Designing a minibinder against a Streptomyces peptidoglycan-binding protein

The target was a peptidoglycan-binding protein from Streptomyces, with this sequence: MASSSKIRSVLRRTAVPLTATLLALGISVSMATPASASNSYNGNAYIQGTGTFTDDWTDEGVVAEFGGYNRNSNATCLWQKIVFWADSSSGGHRDQIDGYFGHNTTLATHSWQANYMSPTAADGSVGKNTWAAAGKRLRDTDGDGTVDKYDGRYRDIAISRVNGVYHFADADGNDRKASYDARTCTIV

The starting binder was: MTEAEKAKEELYDALEKEFAKLRPDVPPGEQIDPEAKQEIYRKAFIEFFKKYPDLSVEDLLSDDEDR

Predicted starting complex, target first:
Amino acid sequence: MASSSKIRSVLRRTAVPLTATLLALGISVSMATPASASNSYNGNAYIQGTGTFTDDWTDEGVVAEFGGYNRNSNATCLWQKIVFWADSSSGGHRDQIDGYFGHNTTLATHSWQANYMSPTAADGSVGKNTWAAAGKRLRDTDGDGTVDKYDGRYRDIAISRVNGVYHFADADGNDRKASYDARTCTIV
Amino acid sequence: MTEAEKAKEELYDALEKEFAKLRPDVPPGEQIDPEAKQEIYRKAFIEFFKKYPDLSVEDLLSDDEDR
């Protein structure tokens, strides 16, 4: 039996709906906090890890051209060295290894993911699954218990971990921290 | 303009349009939902290579990264 008391719930003062709406909107607004300079899952400013290095890249952050992910970074530069140099058969796109995630980097990322992950993973952005796939190429070749290279399909990248922070040789051979925020990896 | 250059512009125009629908004024450093990002990219690349099946990524690379 339908109760007619629902009809008598006329628009009394709108305090209850108004109050709930304002609280919900307030909570939603606070969720718009600007992303930290780090795009890593745990808020770190660098690609980093402690202990065993083989899982260090399984929780790293996003670098991408679109979507508000920091596209200007040495983390981008490291990624560019992977896709344009280490895992590129030609190695001829050195000018793209500059720390700016632009159109060419998105295209090369898509191709890398299609070749070394799967067609369904090939979205052109570098998320934690893409970093994890690349991290399987990290090596300890000098036997000291820590990482010393990315073992590329065609060329290696010199890698080190100093106080947990990843360092790599950029396209000019200069040592760079793999920062999500700083971009010092520039070819002029 | 070459066919490859025109196709590349179409791809990036489509991506920019789709991201603008989610957040027309996304501030620097603010991130779109990761699943929405992945779907926009994946759909755009599927449609792109369906339209341009003879182009390769190498055909699309240029010296101008900002394009």
């Amino acid at each position: 039996m339908a109760s007619s008391s629902k009809i008598r719930s006329v628009l009394r003062r709108t305090a209850v709906p108004l109050t709930a709406t304002l609280l919900a909107l307030g909570i939603s607004v606070s969720m718009a906090t600007p992303a930290s300079a780090s795009n890593s899952y745990n808020g770190n400013a660098y690609i980093q890890g402690t202990g065993t290095f083989t899982d260090d890249w399984t929780d790293e952050g996003v670098v991408a051209e679109f979507g508000g992910y920091n596209r200007n970074s040495n983390a981008t530069c490291l990624w560019q060295k992977i896709v344009f140099w280490a895992d590129s058969s030609s190695g001829g796109h050195r000018d793209q290894i500059d720390g700016y995630f632009g159109h060419n980097t998105t295209l090369a990322t898509h191709s890398w993911q299609a070749n070394y992950m799967s067609p369904t993973a090939a979205d052109g952005s570098v998320g934690k699954n893409t970093w994890a796939a690349a991290g399987k190429r990290l090596r300890d070749t000098d036997g000291d218990g820590t990482v010393d290279k990315y073992d590329g399909r065609y060329r290696d990248i010199a890698i080190s971990r100093v106080n947990g922070v990843y360092h790599f040789a950029d396209a000019d051979g200069n040592d760079r921290k793999a920062s999500y925020d700083a971009r010092t990896c520039t070819i002029v | 303009m070459t066919e490859a250059e025109k196709a590349k512009e179409e791809l990036y125009d489509a991506l920019e349009k789709e991201f603008a629908k989610l957040r027309p004024d996304v501030p620097p450093g603010e991130q779109i939902d990761p699943e929405a990002k992945q779907e926009i990219y994946r759909k755009a690349f599927i449609e792109f290579f369906k339209k341009y099946p003879d182009l390769s990524v190498e055909d699309l690379l240029s010296d101008d990264e900002d394009r």

Every structure and binding outcome here was computed rather than measured.

The first mutant changed the binder's Leu15 to Met, Phe45 to His and Glu58 to Pro. In summary, the prediction was a large setback. Leu15, in the first helix, had touched the target's Phe66, while Phe45, in the second, had rested against the target's Thr106, Leu107, His110 and Asp123. Glu58, in a loop, had only grazed the target. The mutant could not be placed reliably. A more polar ring at position 45 may have hurt, but the replacements could not be judged separately.

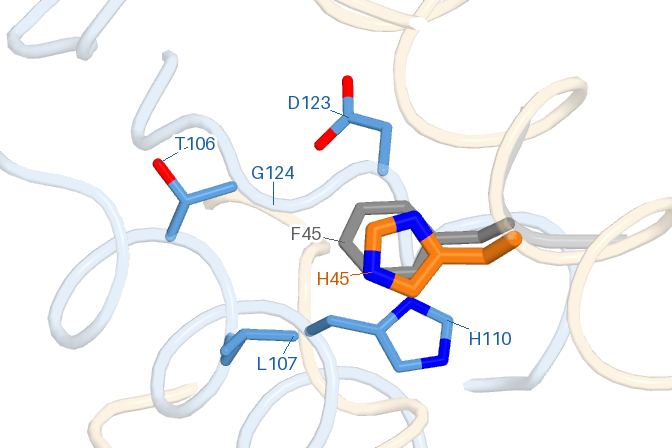
Phe45 to His near the target's Thr106, Leu107, His110 and Asp123, with the old side chain gray, the new one orange and target residues blue. Dashes in these pictures mark polar contacts in a single prediction; the discussion ignores those that don't recur across predictions.

The next mutant, Lys8 to Leu, seemed unfavorable to predicted binding. This first-helix lysine had hydrogen bonded to the target's Asn104 and lain against its Leu107. No dependable pose emerged, but a leucine side chain cannot hydrogen bond, which probably contributed.

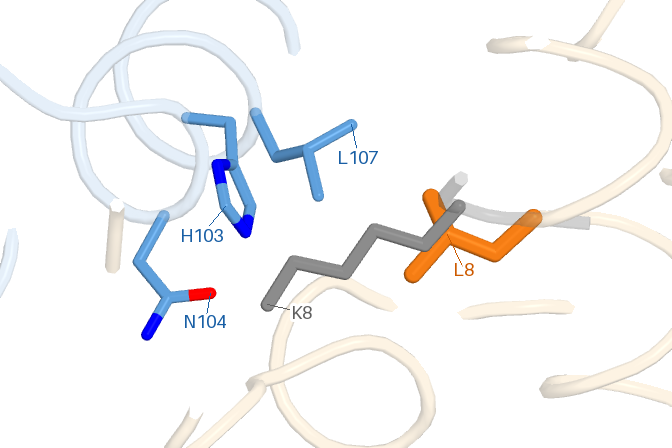
Lys8 to Leu beside the target's His103, Asn104 and Leu107.

Applied to this binder, Phe19 to Met was predicted to be detrimental. The ring, also in the first helix, had covered the target's Phe66 and Gly67. The mutant's placement was uncertain, though a flexible chain may be a poor substitute for a flat ring against this loop.

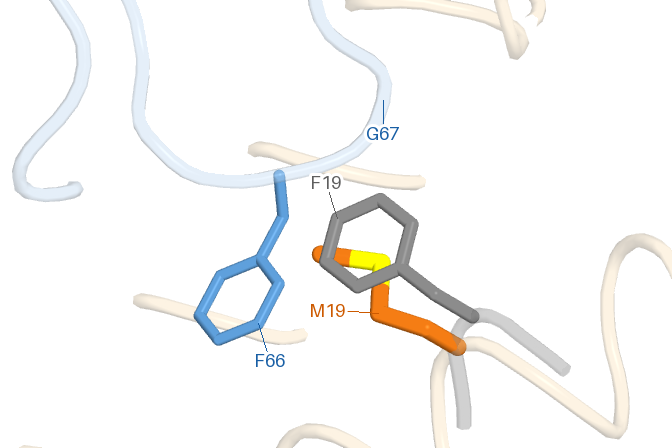
Phe19 to Met beside the target's Phe66 and Gly67.

Changing the binder's Glu65 to Gln amounted to a neutral change in the prediction. Neither side chain at this loop position kept a lasting contact with the target, so the charge apparently mattered little. The starting design remained the running best.

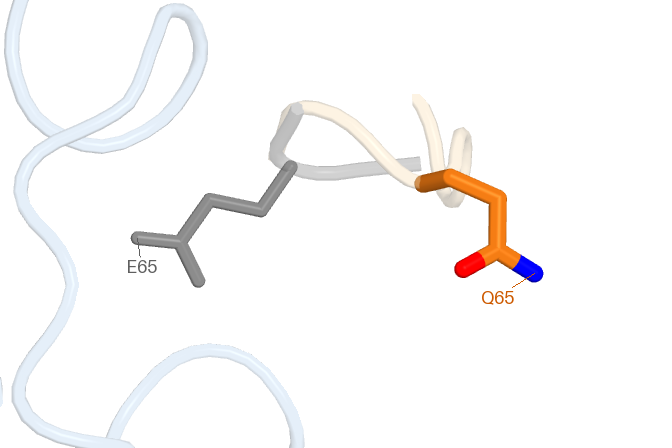
The binder's Glu65 to Gln, with no target residue near enough to draw.

Leu61 to Met with Glu65 to Leu, when placed in the running best, seemed unfavorable to modelled binding. The binder's Leu61, in the loop after the second helix, had nestled against the target's His93, Asn104 and Leu107. The mutant had no trustworthy pose. Disturbed packing at 61 was a plausible cause, though a greasy residue at 65 could not be excluded.

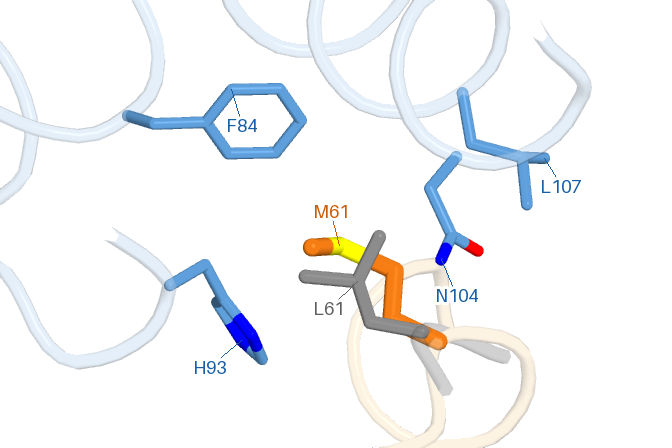
Leu61 to Met among the target's Phe84, His93, Asn104 and Leu107.

Changing the binder's Tyr41 to Met was predicted to be highly beneficial. In the second helix, the tyrosine had hydrogen bonded to the backbone of the target's Phe66 and touched that residue, Thr106, Asp123 and Ser125. Methionine kept only Phe66 and Asp123, and some first-helix contacts also disappeared, so the contacts alone did not explain the gain. Perhaps the rigid ring had been too bulky for this spot. This mutant became the running best.

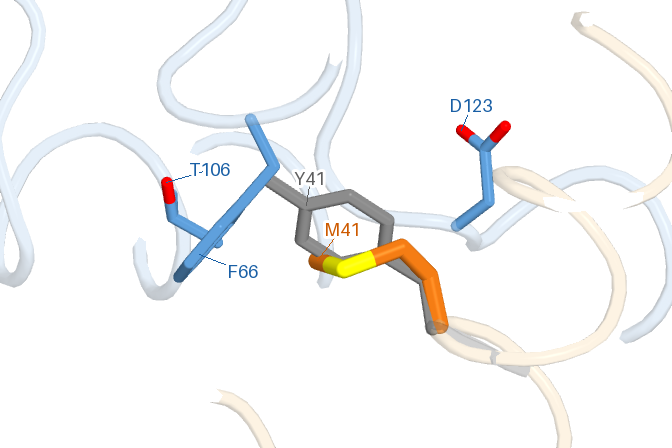
The binder's Tyr41 to Met near the target's Phe66, Thr106 and Asp123.

For Tyr12 to Phe with Asp33 to Pro, the computed verdict was an improvement. In the first helix, Phe12 gave up the tyrosine's hydrogen bond to the backbone of the target's His103. It still touched the target's Phe66 and His103, and added its Glu65, Thr106 and Leu107. Pro33 brushed the target's Tyr69, where aspartate had held no contact. Broader ring packing or a stiffer binder loop could have been responsible, and both replacements were carried forward.

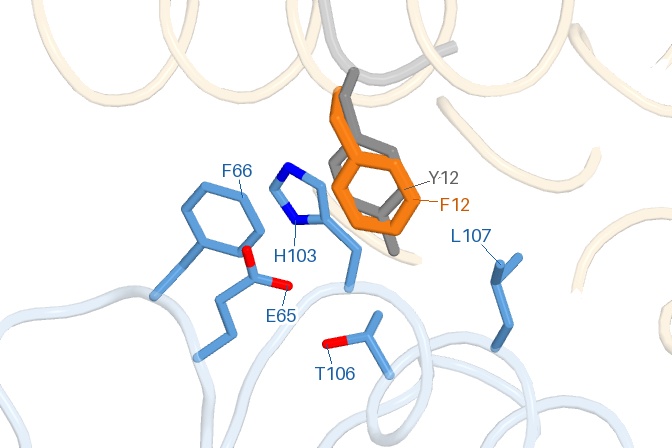
Tyr12 to Phe among the target's Glu65, Phe66, His103, Thr106 and Leu107.

It seemed that Phe19 to Leu, Pro33 to Ala and Leu60 to Asp were together very unfavorable to predicted binding. Leu19 still reached the target's Phe66 but not its Gly67, and Ala33 lost the light touch on its Tyr69. The binder's loop residue Leu60 had leaned on the target's Leu107, a hydrophobic partner ill suited to a charge, and aspartate made no lasting contact. Any of these losses might have mattered.

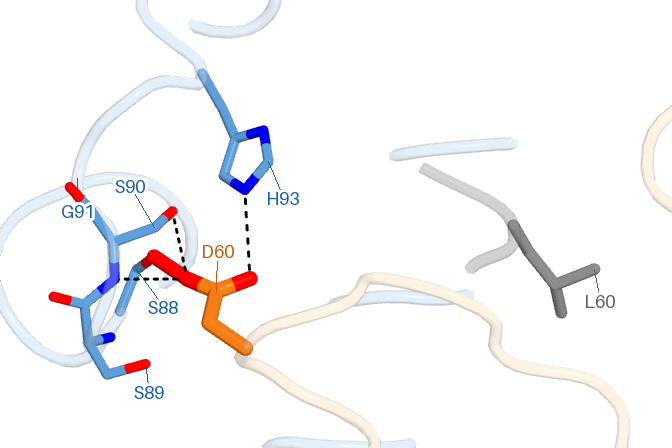
Leu60 to Asp near the target's Ser88, Ser89, Ser90, Gly91 and His93.

Applied to the binder's second helix, Pro34 to Leu with Phe45 to Leu was predicted to be detrimental. Position 34 only skimmed the target before and after. Leu45 kept the target's His110 and Asp123 but lost its Thr106 and Leu107, suggesting that this surface needed the full ring. A new salt bridge from the binder's Arg67 to the target's Asp98 did not rescue the pair.

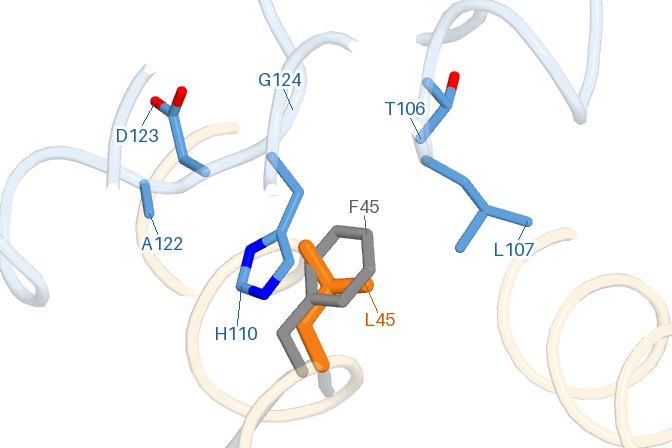
Phe45 to Leu near the target's Thr106, Leu107, His110 and Asp123.

The prediction for Asp63 to Glu was, in short, neutral. This binder loop aspartate had sat near the like charge of the target's Asp95. Glutamate no longer did, but found no steady partner, and the replacement was not kept.

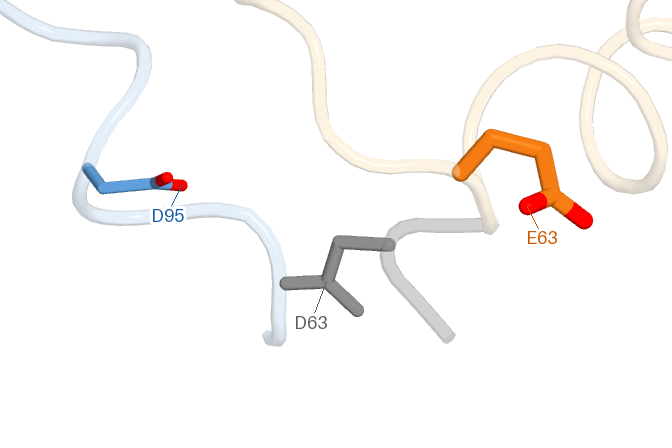
Asp63 to Glu near the target's Asp95.

Glu30 to Met, Lys37 to Gln and Met41 to Gln, when placed in the running best, seemed favorable to modelled binding. In the loop between the binder's helices, Met30 settled onto the target's Ala32, Thr33 and Pro34, a largely nonpolar stretch that glutamate had scarcely reached. The binder's neighboring Gly29 and Gln31 gained backbone hydrogen bonds to the target's Ala35 and Thr33, respectively. Gln37, in the second helix, lost the target's Ala64 but preserved packing on its Tyr69 and a hydrogen bond to its Ser125. Gln41 left the target's Phe66 and hydrogen bonded to the backbone of its Asp123. Credit could not be divided, and all three were carried forward.

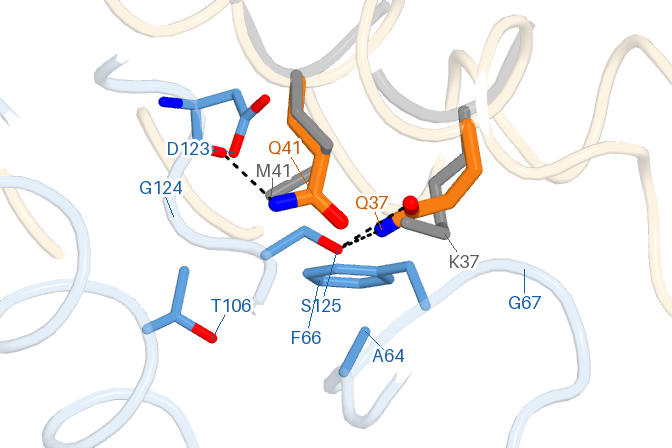
Lys37 to Gln and Met41 to Gln near the target's Ala64, Phe66, Asp123 and Ser125.

Applied to this binder, Leu15 to Ile was predicted to be neutral. Both isomers touched the target's Phe66, which apparently tolerated either branching pattern. Leucine stayed.

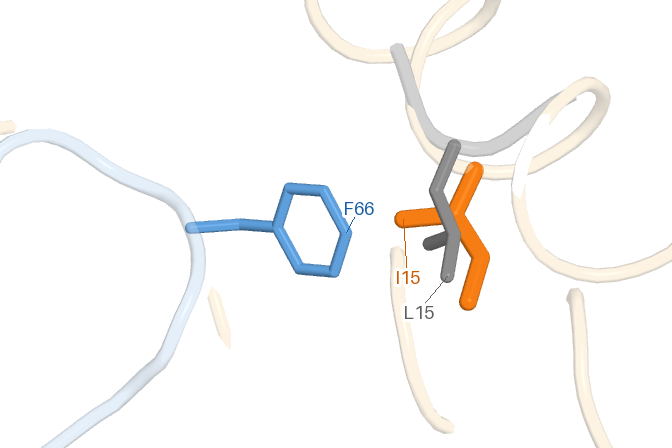
Leu15 to Ile beside the target's Phe66.

Val57 to Ile came out as a neutral change in the prediction. From the binder's loop after the second helix, both side chains met the target's Leu107 and Ser111, so the extra carbon found no new partner. Valine stayed.

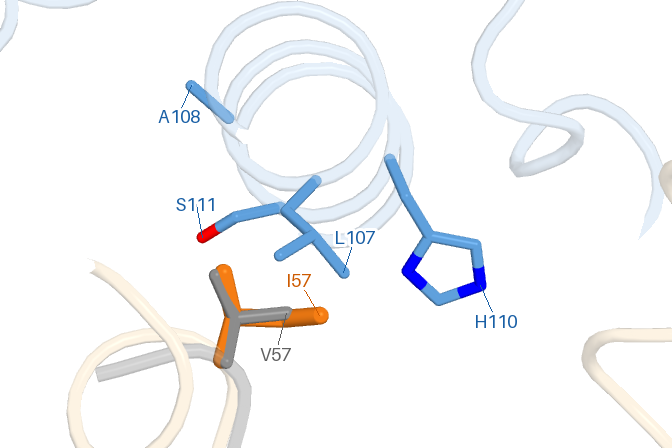
Val57 to Ile near the target's Leu107, Ala108, His110 and Ser111.

It seemed that Gln31 to Lys, Pro33 to Ile and Ile40 to Lys were together strongly unfavorable to predicted binding. Gln31 had shared a backbone hydrogen bond with the target's Thr33 and lain against its Ala35, Gly68 and Tyr69, whereas lysine made only glancing contacts. Ile33 traded the target's Met31 for its Val62 and Tyr69. Lys40, in the second helix, lost isoleucine's hydrophobic contact with the target's Leu18. The binder shifted, and its Gly29 lost the backbone bond to the target's Ala35, suggesting that the trio had unseated the connecting loop.

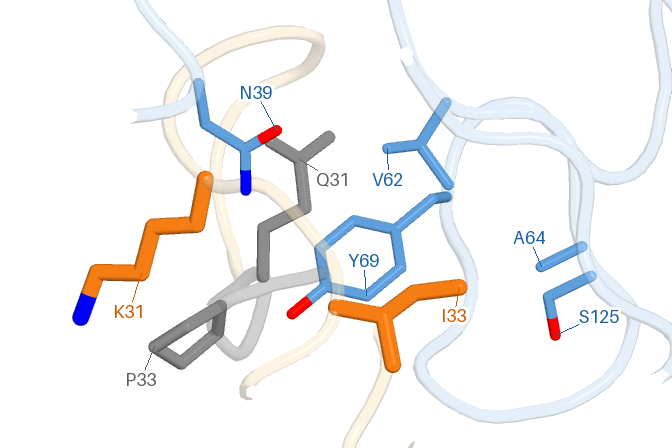
Gln31 to Lys and Pro33 to Ile near the target's Asn39, Val62, Ala64, Tyr69 and Ser125.

Applied to the binder's tail, Asp64 to Ser was predicted to be neutral. It removed a like charge near the target's Asp95, but serine merely brushed the target's Asn104. That repulsion was probably minor, and the replacement was not kept.

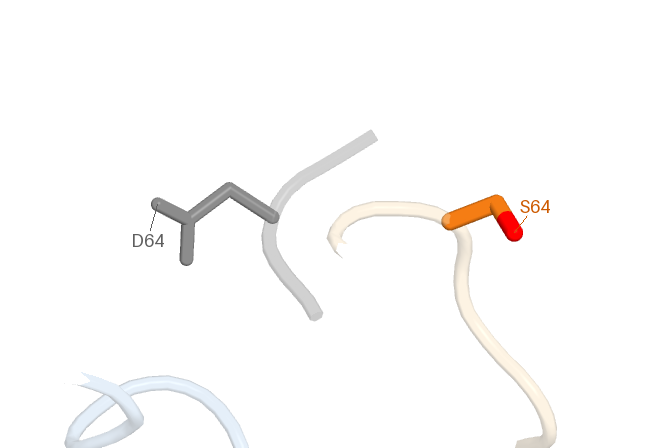
Asp64 to Ser, with no target residue near enough to draw.

The best design overall, predicted to bind far better than the start, carried Tyr12 to Phe, Glu30 to Met, Asp33 to Pro, Lys37 to Gln and Tyr41 to Gln: MTEAEKAKEELFDALEKEFAKLRPDVPPGMQIPPEAQQEIQRKAFIEFFKKYPDLSVEDLLSDDEDR

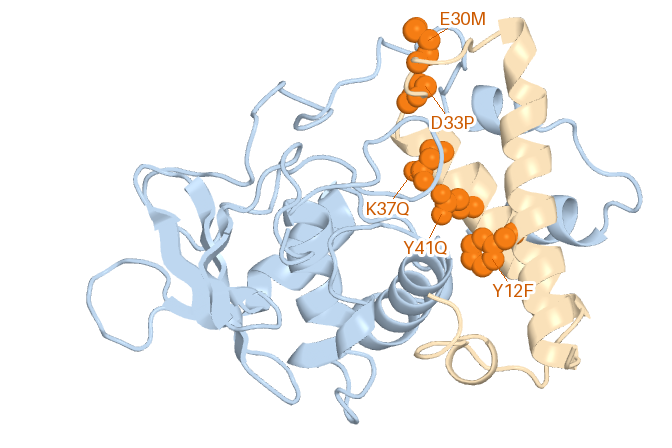
The final complex, with the target pale blue, the binder pale orange and side chains that differ from the start as orange spheres.

The predictions favored a binder that covered the target's Phe66 and its helical face from His103 to His110. That meant aromatic rings at binder positions 12, 19 and 45, branched hydrophobic residues at 15, 57, 60 and 61, and lysine at 8 to reach the target's Asn104. At binder position 41, beside the target's Asp123, they favored a slender, flexible side chain over tyrosine. The connecting loop did best with Met30, Gln31 and Pro33 along the target's residues 31 to 35, followed by Gln37 bonding to the target's Ser125. Only the preferences at 8, 19 and 41 rested on single replacements that changed the outcome, so the rest were less certain.

The predictions argued against giving up the rings at 19 and 45 or the lysine at 8 and, more tentatively, against putting charges at 31, 40 or 60. Adjusting the binder's acidic tail at 63 to 65, one residue at a time, brought no predicted benefit.